# Side-chain replacements in a minibinder against a Streptomyces halobacterial output domain-containing protein

The target was a halobacterial output domain-containing protein from Streptomyces, or possibly one domain of it: MDQQEKAAHLERWANPHTCLARVPVRVTDVGDTGEREAVFSPPLDQDARDDLDQLIQADPCFILRLDGSAVEVRAEAHGDLGRLRPAAVLER

The starting design was a 66-residue minibinder: SELLELAKKLFQALKAGDEEEAIRIIRKIRRLHPGVEVEDVMRIMRGGNRLVKRRFSKVVEKLENQ

The site on the target comprised a helical part (Asp47, Asp50, Asp51, Gln54, Leu55 and Ala58) and a strand part (Arg12, Trp13, Ala14, Asn15, Thr18 and Leu20). All structures were predicted, and the outcomes were computed from their interfaces rather than measured. Each variant was made from and compared with the template, meaning the best design up to that point.

## Alanine in place of Arg46

Arg46 lay in the binder's third helix, with no assignable contacts because the starting design could not be placed reliably on the target. Alanine left predicted affinity about the same. The placement remained uncertain, and the template was kept.

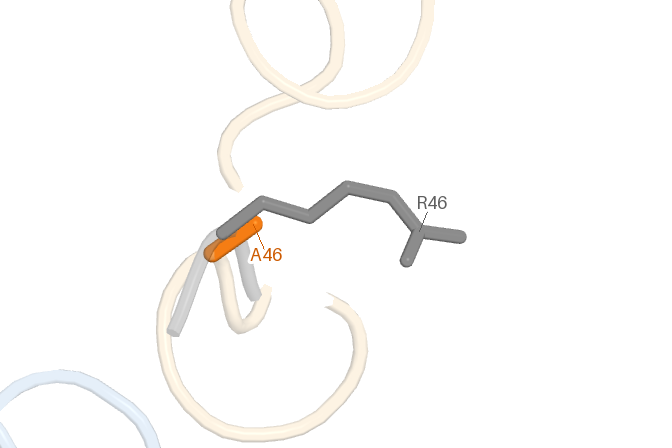
Alanine in place of Arg46, with the old side chain gray and the new one orange; target residues, blue in close-ups, are too distant to appear here. Each close-up shows one of several predicted models, with close polar atoms joined by dashes; the text goes by what most predictions agree on, which may be fewer bonds.

## Tryptophan in place of Leu3

Leu3, in the binder's first helix, likewise had no established partner. Tryptophan was expected to hurt binding. This variant also lacked a dependable pose, so contacts could not explain the result.

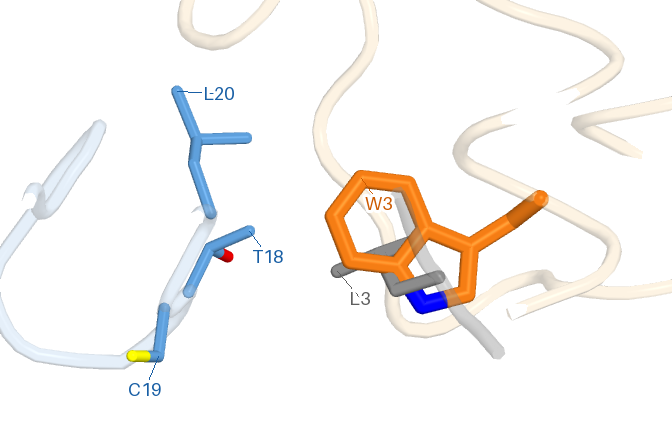
Tryptophan in place of Leu3, with target Thr18, Cys19 and Leu20.

## Arginine in place of Lys8 and aspartate in place of Glu37

Neither Lys8, in the binder's first helix, nor Glu37, in a loop, had defined contacts. With both replaced, the modelled interface improved greatly, and the variant became the template. Arg8 lay against target Asp50 and Asp51 and formed a salt bridge with the latter, while Asp37 only grazed target Asn15. Arginine's broad guanidinium group plausibly suited the clustered carboxylates, although neither replacement was tested alone.

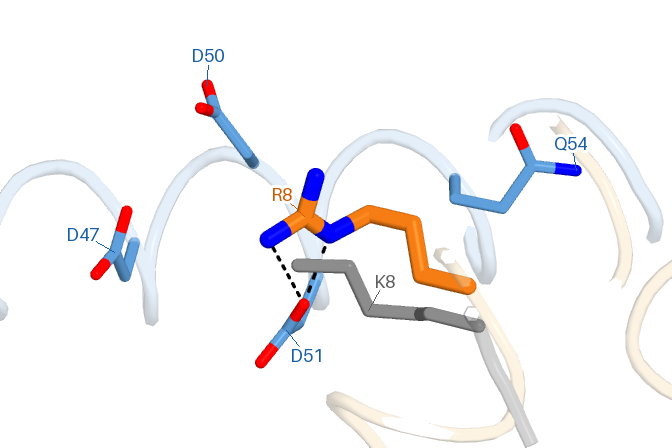
Arginine in place of Lys8, with target Asp47, Asp50, Asp51 and Gln54.

## Alanine in place of Met45

Met45, in the binder's third helix, rested against target Gln54 and made a backbone hydrogen bond to it. Predicted affinity decreased sharply with alanine. No reliable pose remained, which suggested that the long side chain helped seat the helix, since alanine retains the same backbone groups.

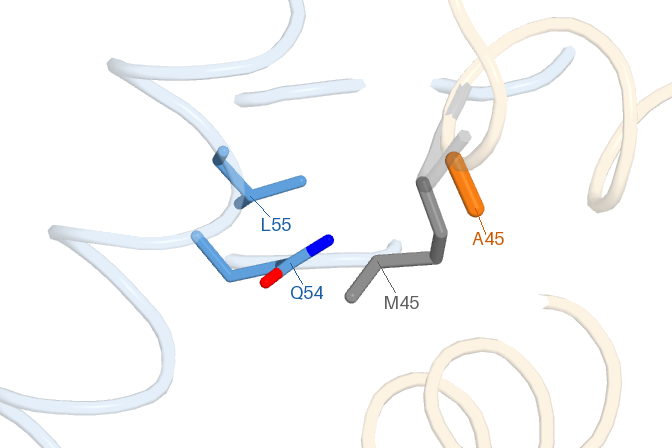
Alanine in place of Met45, with target Gln54 and Leu55.

## Asparagine in place of Phe11

The binder's Phe11 met target Gln54 from the first helix. Asparagine was predicted to diminish binding. It scarcely reached Gln54, and the loss of nonpolar surface may have been the cost.

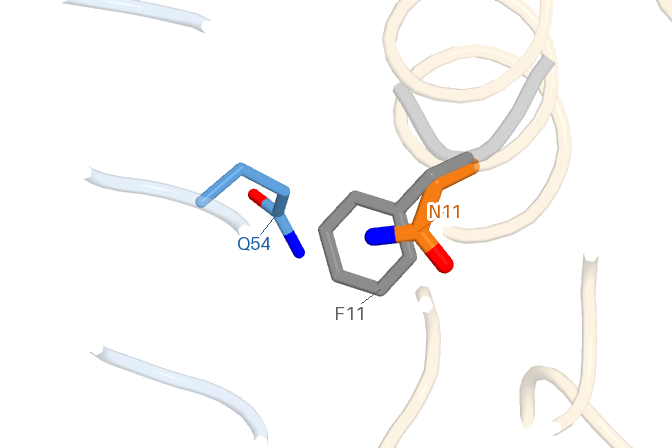
Asparagine in place of Phe11, with target Gln54.

## Isoleucine in place of Ser1

At the binder's amino terminus, Ser1 hydrogen-bonded to the backbone of target Leu20. The modelled interface deteriorated markedly with isoleucine. The new residue, lacking a hydroxyl, found no consistent partner. Losing the bond apparently outweighed any relief as binder Glu5 ceased to crowd the similarly charged target Asp47.

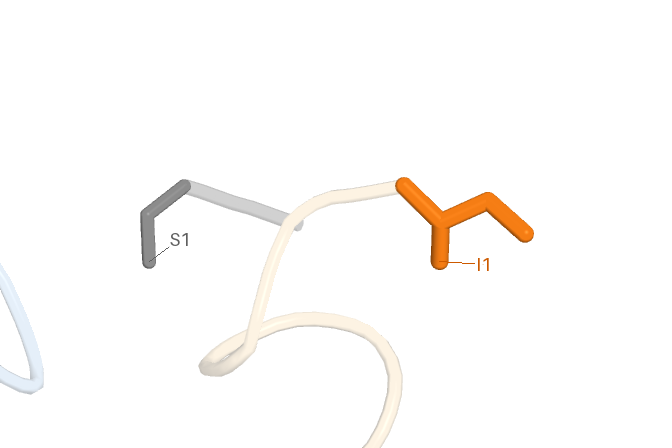
Isoleucine in place of Ser1, with the old binder laid onto the new pose and no target residue near enough to draw.

## Leucine in place of Asp40

From the binder's third helix, Asp40 touched target Ala14 and hydrogen-bonded to Asn15. Leucine was expected to hurt considerably. The binder's placement became uncertain, perhaps because a branched, nonpolar side chain fitted poorly and could not supply that bond.

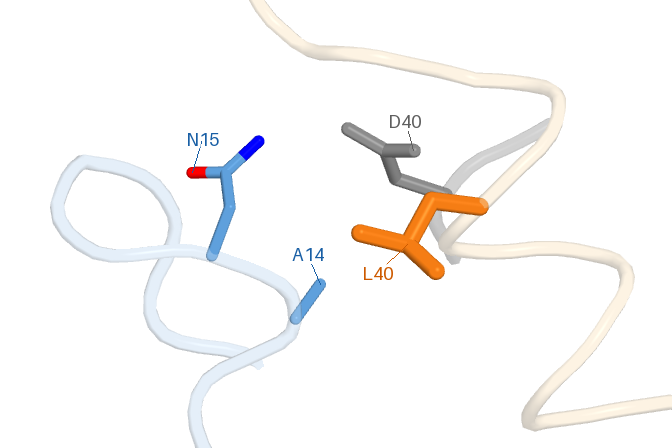
Leucine in place of Asp40, with target Ala14 and Asn15.

## Serine in place of Phe11 and leucine in place of Val36

In the template, Phe11 contacted target Gln54, and the loop residue Val36 sat against target Thr18. The paired replacements brought a large decrease in predicted affinity. The complex could no longer be modelled with confidence, and lost nonpolar surface at position 11, added bulk at position 36, or both could have been responsible.

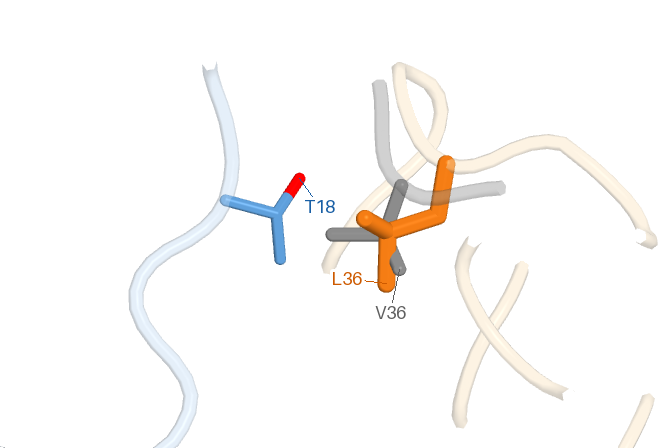
Leucine in place of Val36 beside target Thr18, with the variant laid onto the template's pose.

## Tyrosine in place of Leu4

Leu4, in the binder's first helix, nestled against target Asp51 and Leu55. Tyrosine was predicted to diminish binding severely. No trustworthy pose emerged, possibly because the aromatic ring needed more room than the site offered.

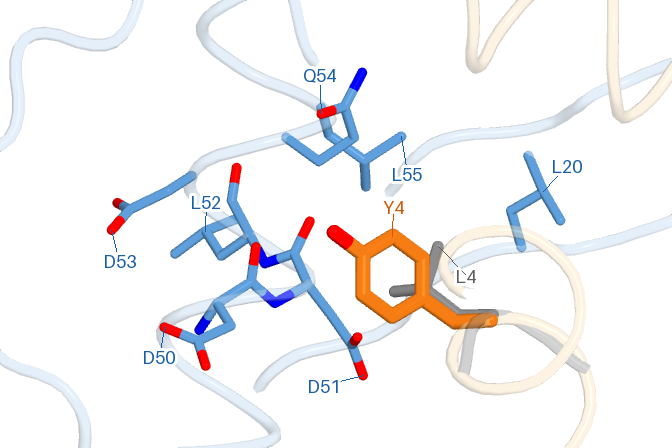
Tyrosine in place of Leu4, laid onto the template's pose, with target residues including Leu20, Asp51 and Leu55.

## Tryptophan in place of Phe11 and asparagine in place of Arg46

The binder's Phe11 leaned on target Gln54, whereas its Arg46 merely brushed target Ala58. Replacing both made the modelled interface deteriorate substantially. Trp11 still met Gln54, and Asn46 had no persistent contact. These small differences did not explain the loss or identify which replacement caused it.

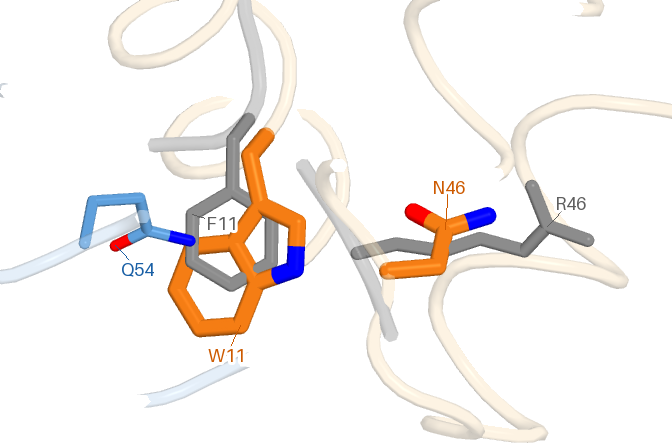
Tryptophan in place of Phe11 and asparagine in place of Arg46, with target Gln54.

## Phenylalanine in place of Ile44

Ile44, in the binder's third helix, fitted against Arg12, Ala14 and Leu20 on the target's strands. With phenylalanine, predicted affinity decreased steeply. The pose became unreliable, suggesting that a rigid ring could not occupy the space that isoleucine had filled.

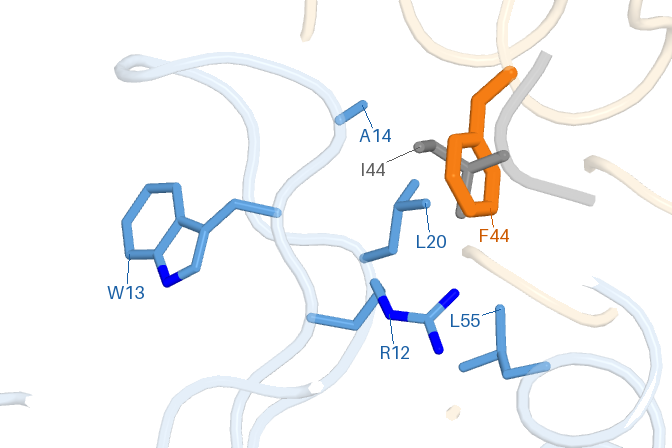
Phenylalanine in place of Ile44, with target Arg12, Trp13, Ala14, Leu20 and Leu55.

## Arginine in place of Glu5

Glu5, in the binder's first helix, held its negative charge close to target Asp47. Arginine was predicted to boost binding and was carried forward. It lay against target Asp47 and Asp51 and formed salt bridges with both, while binder Met45 gained contact with target Leu55. Turning repulsion into attraction was the likely benefit.

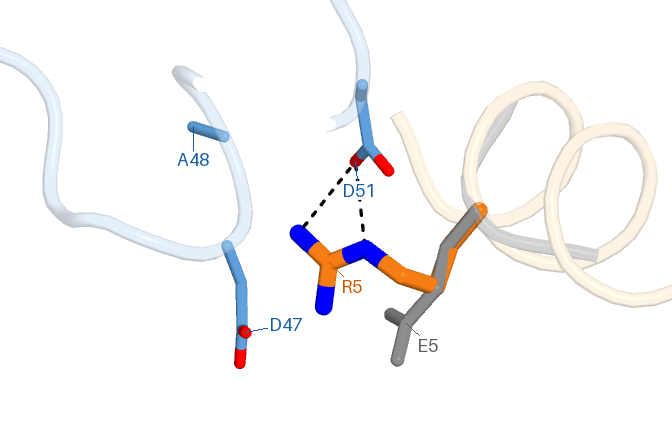
Arginine in place of Glu5, with target Asp47, Ala48 and Asp51.

## Methionine in place of Asp40

The template's Asp40 still touched target Ala14 and hydrogen-bonded to Asn15. Methionine was expected to hurt. It preserved the Ala14 contact without the bond, and binder Val36 lost its packing against target Thr18. Together with the leucine result, this implied a need for a polar partner for Asn15.

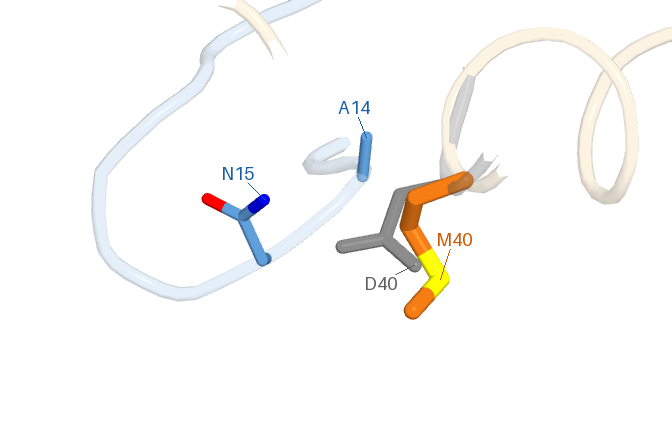
Methionine in place of Asp40, with target Ala14 and Asn15.

## Glutamate in place of Gly47

Gly47, in the loop after the binder's third helix, made only glancing contact with target Ala58. The modelled interface deteriorated greatly with glutamate. Although the new side chain settled against Ala58, it approached target Asp59, and repulsion probably outweighed the added packing.

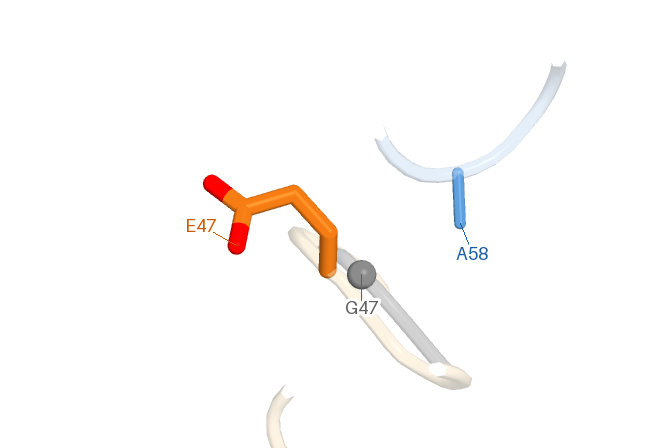
Glutamate in place of Gly47, with target Ala58.

## Isoleucine in place of Phe11

The ring of binder Phe11 lay against target Gln54. Predicted affinity increased with isoleucine, and this variant became the template. Ile11 itself hardly touched Gln54, but binder Ser1 gained backbone hydrogen bonds to target Asp47 and Asp51, and binder Arg8 gained a salt bridge to Asp47. In exchange, binder Ser1 and Leu3 lost their contacts with target Leu20, as did Leu4 with target Leu55. A smaller side chain that remained hydrophobic, unlike asparagine, may have let the first helix settle toward the acidic patch.

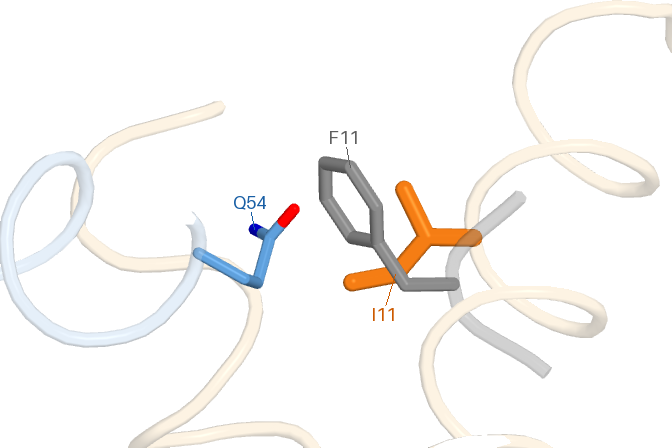
Isoleucine in place of Phe11, with target Gln54.

## Alanine in place of Arg46 in the Ile11 template

In this template, Arg46 only skimmed target Ala58. Alanine, roughly neutral in the starting design, was now predicted to diminish binding strongly. It made no lasting contact, and the contact changes that had accompanied Ile11 were reversed. Arg46 may have supported the pose indirectly, a role that would show only once a defined pose existed; its own contacts did not explain the effect.

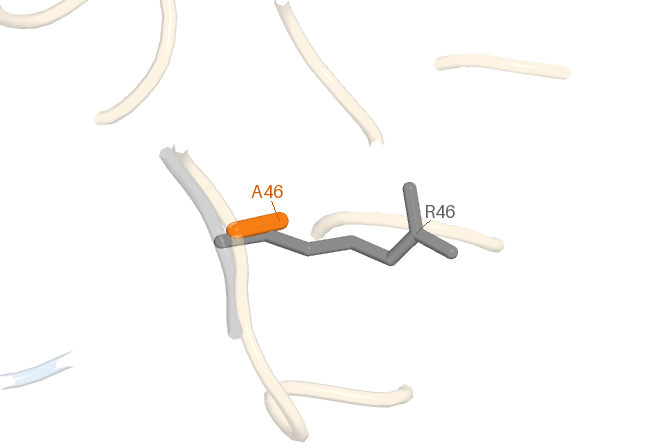
Alanine in place of Arg46, with no target residue close enough to be shown.

## Leucine in place of Val41

Val41, in the binder's third helix, abutted target Leu20. Leucine was expected to hurt badly. The binder could not be positioned reliably, perhaps because this contact left no room for a longer side chain.

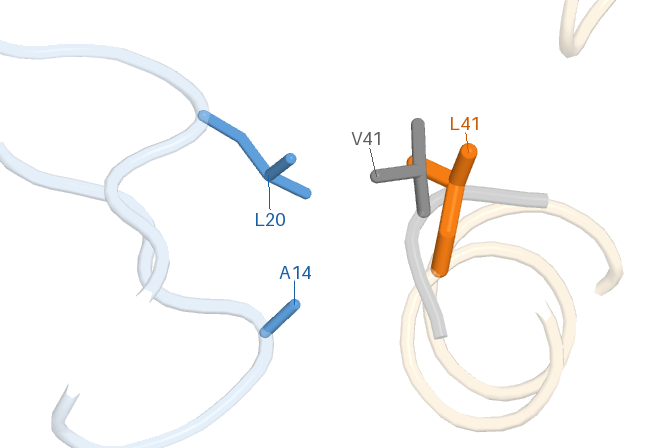
Leucine in place of Val41, with target Ala14 and Leu20.

## The design with Arg5, Arg8, Ile11 and Asp37

The best design overall carried arginine in place of both Glu5 and Lys8, isoleucine in place of Phe11 and aspartate in place of Glu37. Its interface was modelled with confidence and was greatly improved over that of the starting design.

Its sequence was: SELLRLARKLIQALKAGDEEEAIRIIRKIRRLHPGVDVEDVMRIMRGGNRLVKRRFSKVVEKLENQ

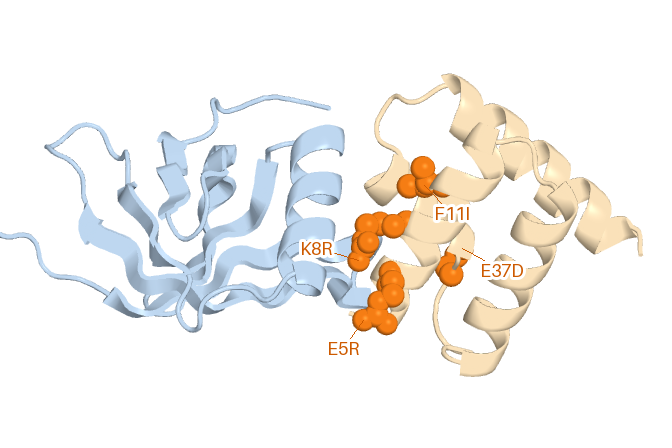
The final complex, with the target pale blue, the binder pale orange and the side chains that differ from the start as orange spheres.

## What the predictions favored

Against the target's acidic patch, the predictions favored arginine at binder positions 5 and 8. In the final model, Arg5 paired with target Asp47, and Arg8 with Asp47, Asp50 and Asp51. Hydrogen bonds supplemented these salt bridges, running from the backbone of binder Ser1 to target Asp47 and Asp51, from binder Asp40 to target Asn15, and from binder Arg43, which was never varied, to the backbone of target Ala14.

For packing, the predictions favored aliphatic side chains of closely matched size. Binder Leu4, Val41 and Ile44 gathered around target Leu20, Val36 met target Thr18, and Met45 reached target Gln54 and Leu55. Isoleucine at binder position 11 and arginine at 46 were preferred despite little direct contact.

The changes to avoid, by these predictions, were added bulk at binder positions 3, 4, 41 and 44, truncation at 45 or 46, nonpolar replacements at 1 and 40, a small polar residue at 11, and negative charge at 5 or 47, where it faced the target's aspartates.